# Pairing a minibinder with a strand of an acyl-CoA thioester hydrolase

An exposed β-strand offers backbone hydrogen bonds, but a partner must align with it while fitting side chains against the surrounding surface. This site on a Eubacteriales acyl-CoA thioester hydrolase combined such a strand with a neighbouring helix, mixing hydrophobic and charged groups.

Target sequence: MAAITDCEHLVQYYETDQMGVVHHSNYIRWFEEARTQLFEELGLGYKGMEEMGIISPVVGLTAKYKTMAKYCDTVVIRAEITRYTGVRFDIKYTIFDKETEQVRCTGTSEHCFINREGKVISMQKEKPVEHARFDELVNGKKG

Starting 67-residue minibinder: GFDYSPYEVLAEFPLEGDHYVALRDGRRIRLFRNDVELPNVQAERLPSGQQLVFFEADDEMFARVFN

Predicted starting complex, target first:
């Protein structure tokens, strides 16, 4: 079982232009919402990690826009962790309309783990129990 | 092709079989696909200080983040 979540988001007026079309930058914010939800569901929520001095910044991001979401649409942001090494992880996103399932946007993000000094760290060294669980969730399909 | 040497090259990356180069020209981000400059490139500075860049290729819209 891959680590994955579906995050629902009701499009707000302030996310749209005068014609009710969602501004492109908001899809990136929706990626973050889904990523946050995913980590909370895995028990690796960002608040708890930050309290332990661990931050996971975005070091890469791509998006491809396919169809436009509009005001009053409900979209689903599916976020799945596709790679985890203990030093890096990658997430794949698909945003689709809840009602029609029409794909709005696809993308990826790449992340590392850093301490408060900004130095890249190893989860295997710093949090071996959490690392083993995360590693099993993402990579254990082979075993 | 285009002479990138006067500019800060932000990234080179493949996308769907093509080679892209992103460069900074003053306050402007310029993007080249196989050494041909793309028109209508838009950039937005994120709170992190990174540049979120929107561009079109073959009637499809893409976004990518650069430092």
């Amino acid at each position: 079982m891959a680590a994955i979540t579906d995050c629902e988001h009701l499009v707000q007026y302030y996310e749209t232009d005068q014609m009710g079309v969602v501004h492109h930058s908001n899809y990136i914010r929706w990626f973050e919402e889904a990523r946050t939800q995913l980590f909370e569901e895995l028990g690796l929520g960002y608040k708890g990690m930050e309290e332990m001095g661990i931050i996971s910044p975005v070091v890469g991001l791509t998006a491809k826009y396919k169809t436009m979401a509009k005001y009053c649409d409900t979209v689903v942001i599916r976020a799945e962790i596709t790679r985890y090494t203990g030093v890096r992880f990658d997430i794949k996103y698909t945003i689709f309309d809840k009602e029609t399932e029409q794909v709005r946007c696809t993308g990826t993000s790449e992340h590392c783990f850093i301490n408060r000094e900004g130095k890249v760290i190893s989860m295997q060294k710093e949090k071996p129990v959490e690392h083993a669980r995360f590693d099993e969730l993402v990579n254990g399909k082979k075993g | 092709g285009f002479d990138y040497s006067p500019y800060e090259v932000l990234a080179e990356f493949p996308l769907e079989g093509d080679h892209y180069v992103a460069l900074r020209d003053g306050r402007r981000i310029r993007l080249f696909r196989n050494d041909v400059e793309l028109p209508n490139v838009q950039a937005e500075r994120l709170p992190s200080g990174q540049q979120l860049v929107f561009f079109e290729a073959d009637d499809e819209m893409f976004a990518r983040v650069f430092n």

The binder's sixth strand paired with target L61, A63 and Y65, while its fourth and fifth strands met the helix carrying target H24, S25, I28 and R29. All structures and effects were computed, and none was measured experimentally.

## 1. A63->S

Binder A63 made a backbone hydrogen bond with target A63 and packed on target Y65. With serine, predicted affinity was higher, and the mutant became the running best. S63 kept both contacts and added a hydrogen bond to Y65, a likely source of the gain. Binder L15 and R64 also picked up target T62, while binder F54 lost target S25.

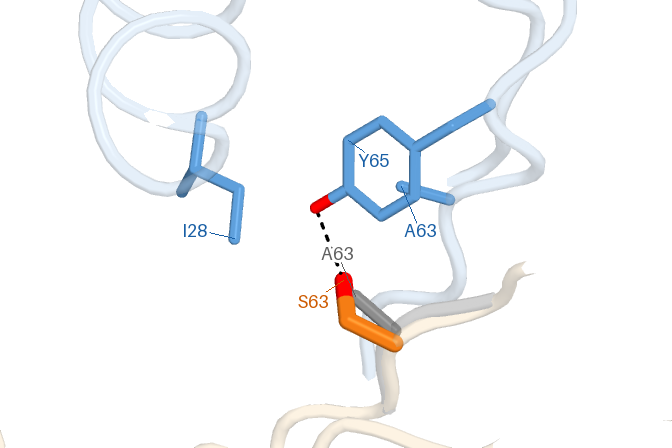
Binder A63->S with target I28, A63 and Y65, showing the old side chain in gray, the new in orange and target residues in blue. Each close-up shows one of several predicted models, with close polar atoms joined by dashes; the text goes by what most predictions agree on, which may be fewer bonds.

## 2. Q50->E, E60->N, R64->P

Binder Q50 hydrogen-bonded to the target's V58 backbone, E60 formed a salt bridge with target K64, and R64 hydrogen-bonded to target T62. The modelled interaction got much weaker, with no reliable pose. Proline may have distorted the pairing strand, but the three effects could not be separated.

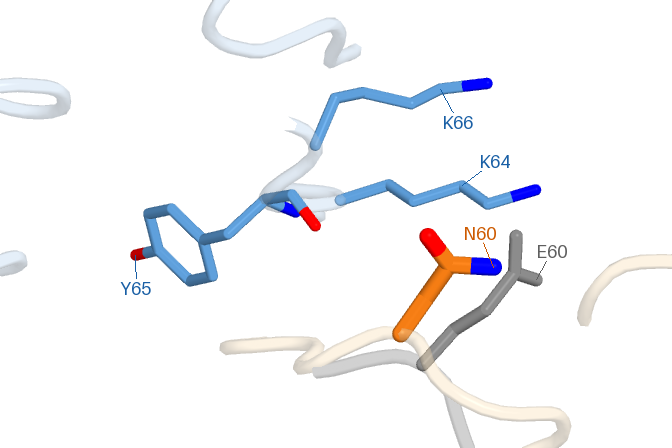
E60->N, overlaid on the earlier pose, with target K64, Y65 and K66.

## 3. Q50->L

The binder's Q50 amide bonded to the backbone of target V58. Leucine left predicted affinity far lower and the binder's placement uncertain. Its side chain cannot hydrogen-bond, which may explain the loss.

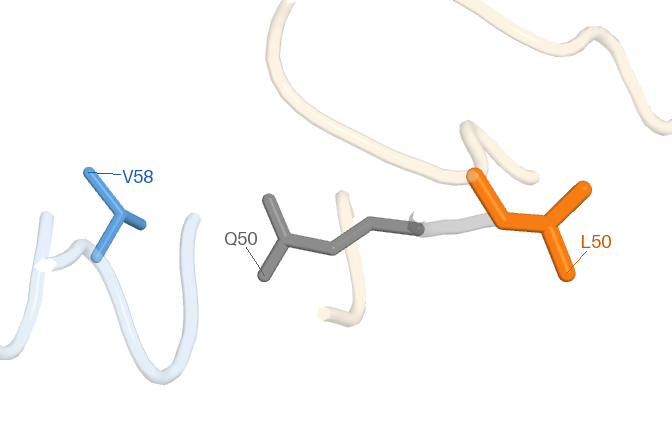
Q50->L, overlaid on the earlier pose, with target V58.

## 4. E60->D, S63->E, R64->E

Binder E60, S63 and R64 contacted target K64, Y65 and T62, respectively. Together the mutations weakened the modelled interaction, and no dependable pose emerged. The added negative charge may have suited the strand poorly, though no single mutation could be blamed.

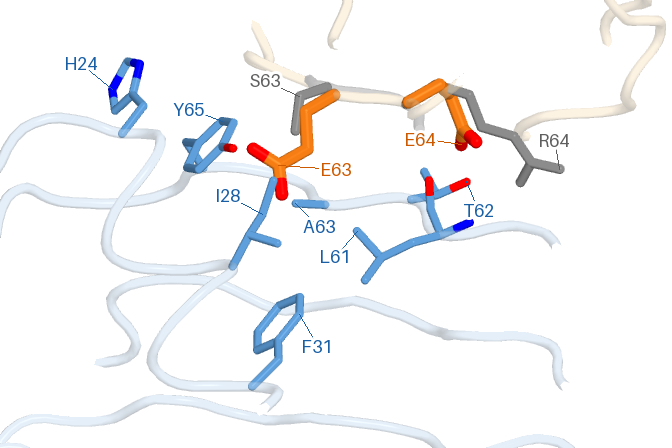
S63->E and R64->E, overlaid on the earlier pose, with target residues including L61, T62, A63 and Y65.

## 5. F62->Y

Binder F62 lay against target K64. Predicted affinity was lower with tyrosine, and the complex could not be modelled with confidence. The contacts did not explain why one added hydroxyl mattered.

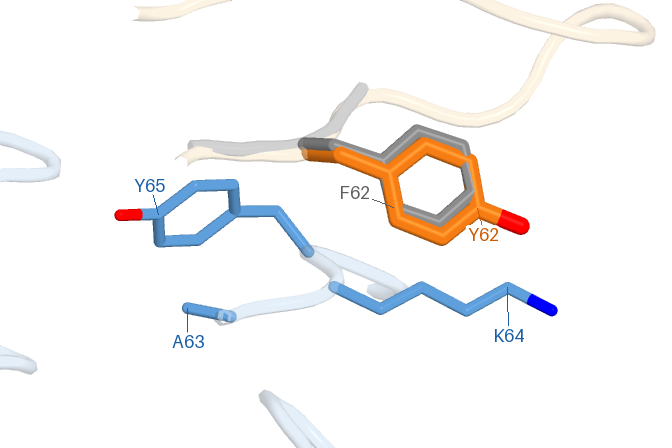
F62->Y with target A63, K64 and Y65.

## 6. E16->R, E60->M, S63->V

Binder E16 and E60 both formed salt bridges with target K64, and S63 hydrogen-bonded to target Y65. The mutant had much lower predicted affinity and no trustworthy pose. Removing both acids and the hydroxyl, while placing a positive charge near the lysine, could all have contributed.

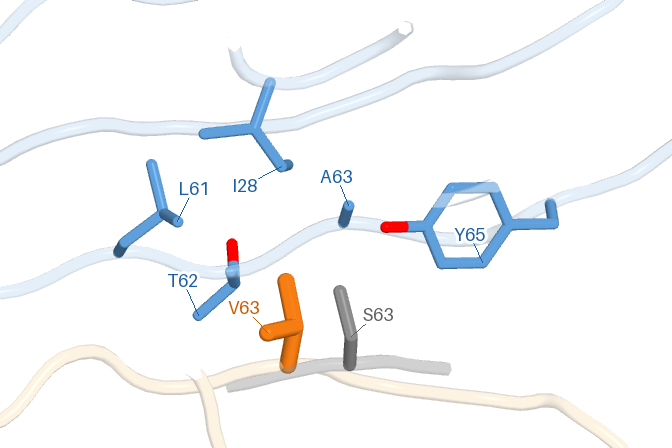
S63->V with target I28, L61, T62, A63 and Y65.

## 7. M61->P

Binder M61 packed on target Y65 and paired with its backbone. The modelled interaction became far weaker, leaving the pose unresolved. Proline lacks a backbone NH and fits strands poorly, so it probably disrupted the pairing.

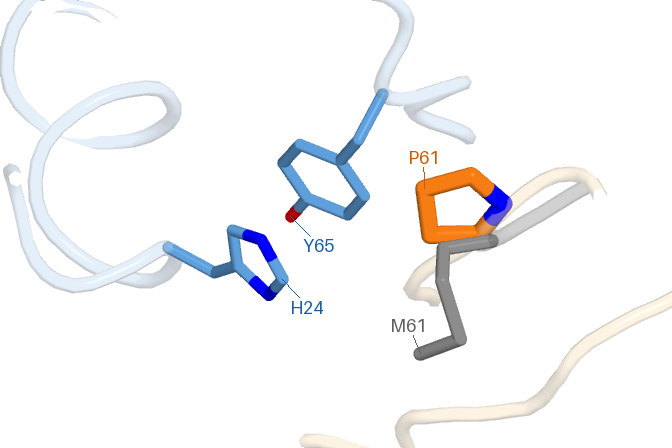
M61->P, overlaid on the earlier pose, with target H24 and Y65.

## 8. S63->D

Binder S63 paired with target A63 and hydrogen-bonded to target Y65. Aspartate sharply lowered predicted affinity, and no convincing pose was found. A position that accepted alanine and serine may have been too enclosed for a larger, charged group.

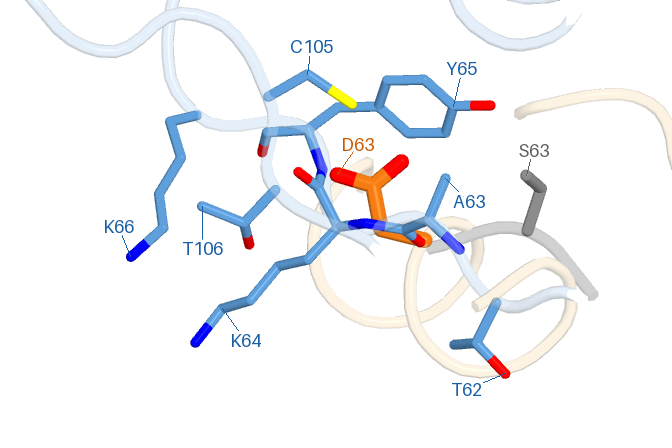
S63->D, overlaid on the earlier pose, with target residues including A63, K64 and Y65.

## 9. V65->M

Binder V65 met target L61 through both packing and a backbone hydrogen bond. With methionine, the modelled interaction got much weaker and the docking was uncertain. Hydrophobicity alone seemed insufficient, perhaps because valine's compact, β-branched shape also favors a strand.

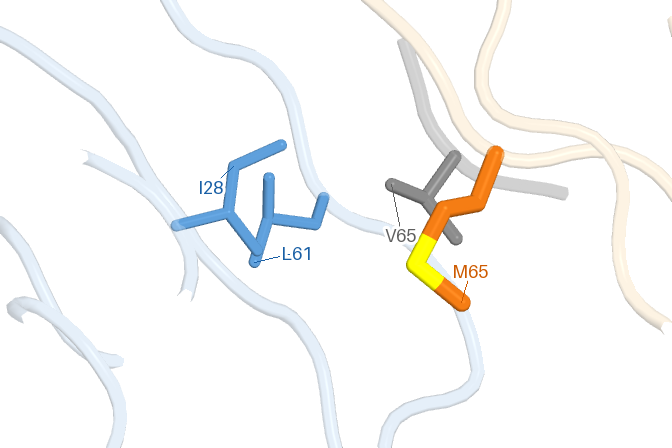
V65->M, overlaid on the earlier pose, with target I28 and L61.

## 10. F13->W, A43->V, L52->M

Binder F13 and A43 had no persistent target contacts, while L52 packed on target S25 and I28. Predicted affinity was much higher, and all three mutations entered the running best. W13 only grazed target T62, V43 still made no lasting contact, and M52 kept S25 but lost I28. Binder R64 gained packing on target G60. These modest shifts did not explain the large gain, and no mutation was tested alone.

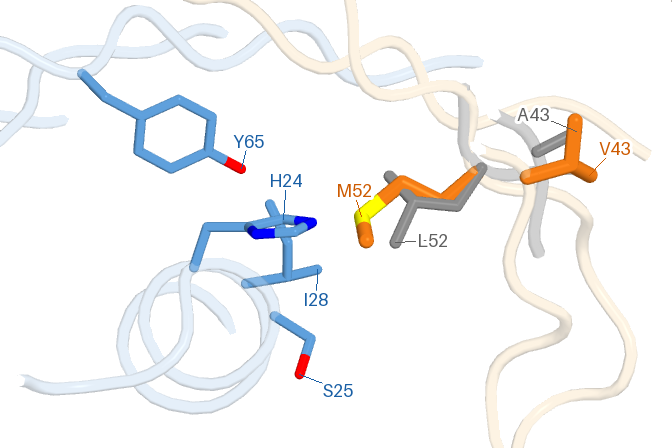
L52->M and A43->V with target H24, S25, I28 and Y65.

## 11. V65->G

Binder V65 packed against target L61 and bonded to its backbone. Glycine made the modelled interaction far weaker. The backbone bond survived, but the packing vanished. Binder L15, Q50 and M52 lost contacts, although E44 and M52 found new ones. Backbone pairing apparently needed a well-fitting side chain to support it.

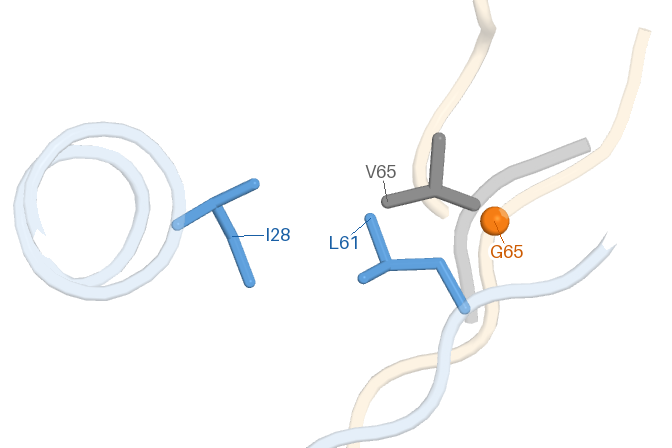
V65->G with target I28 and L61.

## 12. R64->Y

Binder R64 packed on target G60 and T62, hydrogen-bonded to T62 and formed a salt bridge with target E110. Tyrosine raised predicted affinity and was carried forward. It gave up both polar bonds but covered target G60, L61 and T62, suggesting that a flat ring suited this stretch.

Elsewhere, binder V65 gained packing on target I28, while binder E44 and N67 gained hydrogen bonds to target H24 and the V58 backbone, respectively. Binder L15 lost target T62.

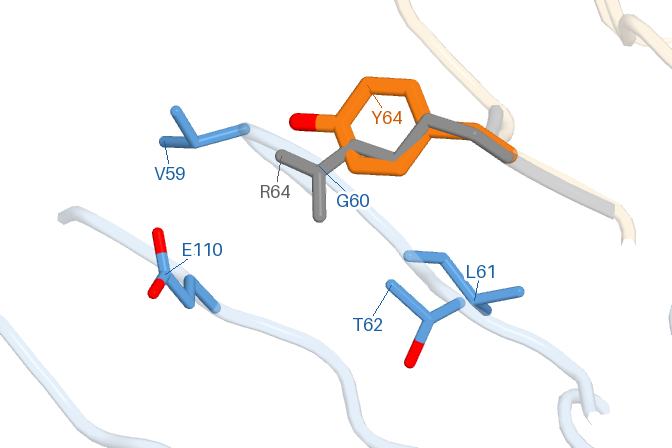
R64->Y with target V59, G60, L61, T62 and E110.

## 13. Q42->F

Binder Q42 only brushed target H24. The modelled interaction got weaker with phenylalanine. The ring found no stable contact, and binder E44 lost its hydrogen bond to H24, so the cost may have been indirect.

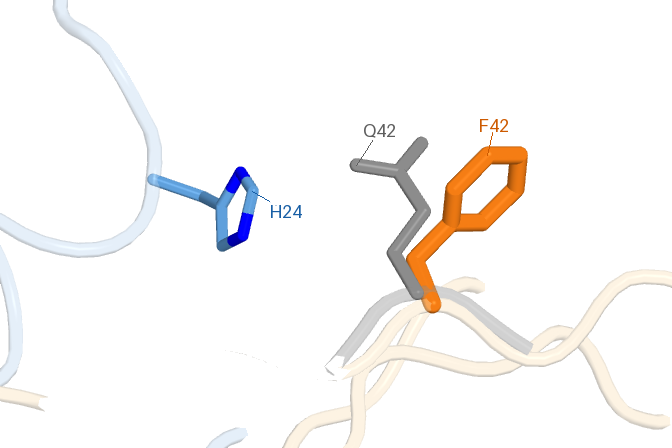
Q42->F with target H24.

## 14. F54->S, S63->Y, V65->T

Binder F54 packed on target H24 and Y65, S63 hydrogen-bonded to Y65, and V65 packed on target I28 and L61. Predicted affinity fell steeply, and the mutant had no well-defined pose. Lost hydrophobic packing and crowding at binder position 63 were both plausible causes.

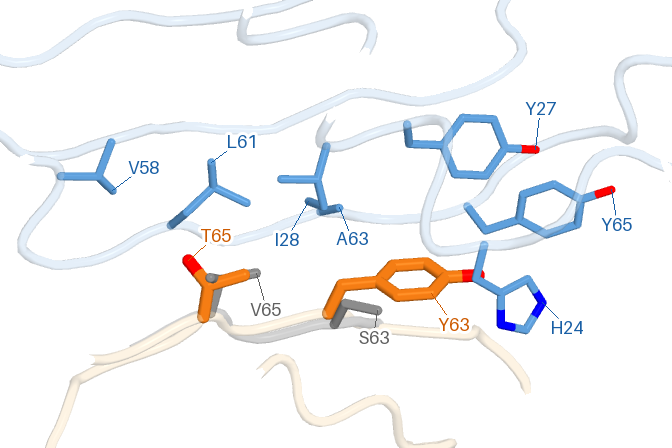
S63->Y and V65->T with target residues including H24, I28, L61 and Y65.

## 15. V65->Q

Binder V65 sat against target I28 and L61. Glutamine gave a much weaker modelled interaction. Only the backbone bond to L61 remained at this position, and binder E44, M52 and N67 also lost contacts. Like methionine and glycine, glutamine apparently could not reproduce valine's compact hydrophobic fit.

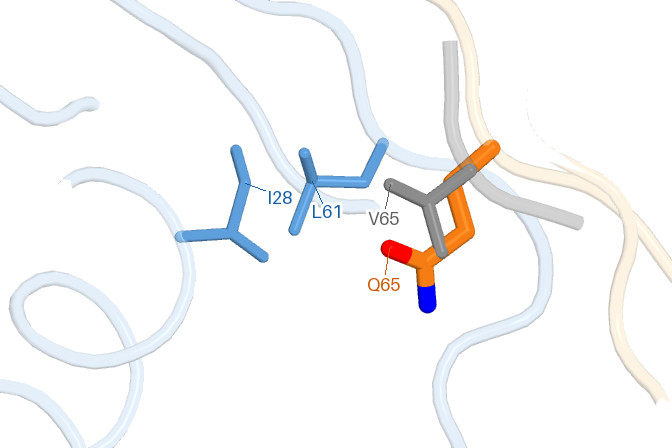
V65->Q with target I28 and L61.

## 16. Y64->M

Binder Y64 covered target G60, L61 and T62. With methionine, predicted affinity was lower. M64 made only glancing contact with L61 and T62. Binder V65 lost target I28 and binder N67 lost target V58, although binder L15 regained T62. A flexible chain probably covered this surface less well than a ring.

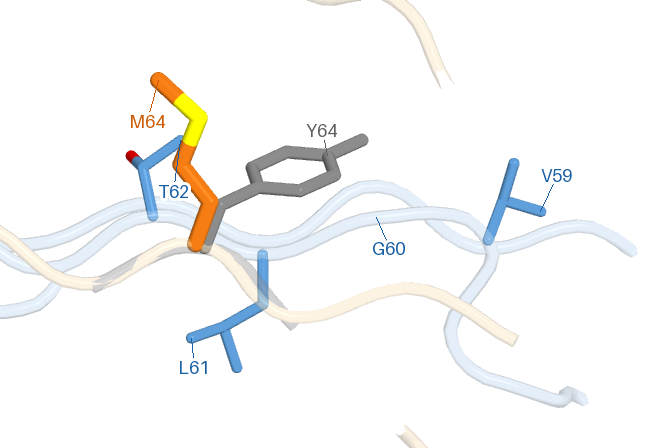
Y64->M with target V59, G60, L61 and T62.

## 17. E60->Q

Binder E60 packed on target K64 and formed a salt bridge with it. Predicted affinity was essentially unchanged, and the running best kept glutamate. Q60 retained the packing without the salt bridge, suggesting that this charge was dispensable, perhaps because binder E16 also paired with the lysine.

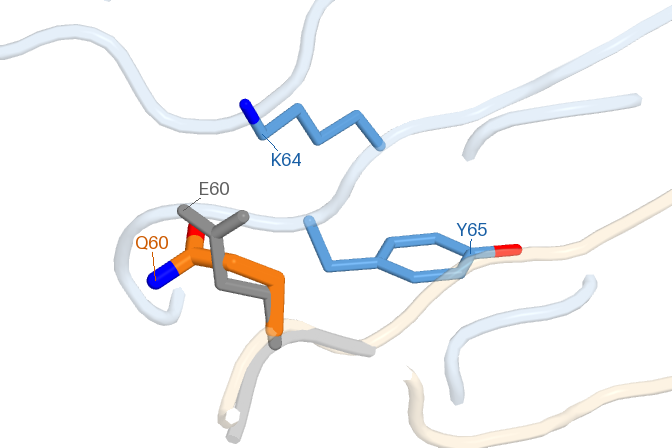
E60->Q with target K64 and Y65.

## 18. F62->E

Binder F62 rested on target K64. Glutamate weakened the modelled interaction. E62 still packed on K64 but formed no salt bridge with it, while binder E60 gained one with target K66. Since tyrosine had also fared worse, a fully nonpolar ring may best suit the lysine's hydrocarbon stem.

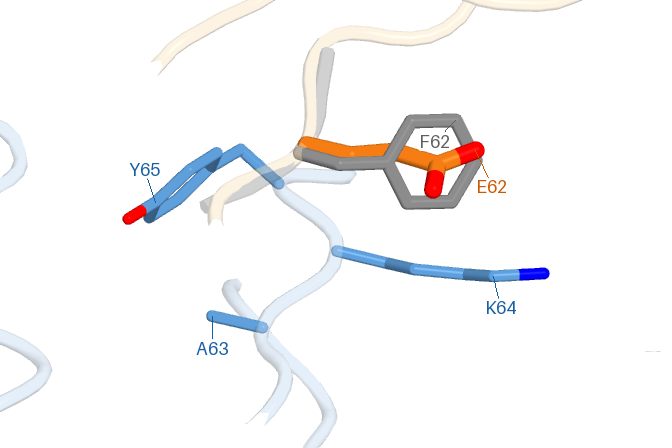
F62->E with target A63, K64 and Y65.

## The resulting design

The best design was mutant 12, carrying F13->W, A43->V, L52->M, A63->S and R64->Y. Its interface was modelled confidently, and its predicted affinity was far higher than that of the starting design.

Final sequence: GFDYSPYEVLAEWPLEGDHYVALRDGRRIRLFRNDVELPNVQVERLPSGQQMVFFEADDEMFSYVFN

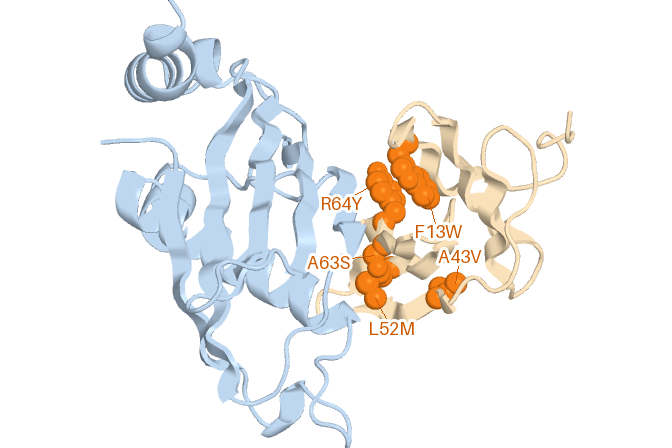
The final complex, with the target in pale blue, the binder in pale orange and side chains that differ from the start as orange spheres.

## What this target wants

The predictions favored an intact strand, with binder M61, S63 and V65 pairing with target Y65, A63 and L61. Binder position 63 did best with a small hydroxyl side chain beside target Y65, and position 65 with compact, hydrophobic valine against target I28 and L61. On the strand's other face, they favored phenylalanine at binder 62 against target K64 and tyrosine at binder 64 over target G60 to T62.

Binder E44, M52 and F54 held the target helix in the model, though their individual contributions went untested. Binder W13, V43 and M52 were supported only as a set, and the charge at binder 60 appeared optional.

Within the binder, the predictions argued against proline in the pairing strand, aspartate at 63, polar groups at 62, and long or absent side chains at 65. They also disfavored replacing Q42 or Q50 with the hydrophobic residues tried.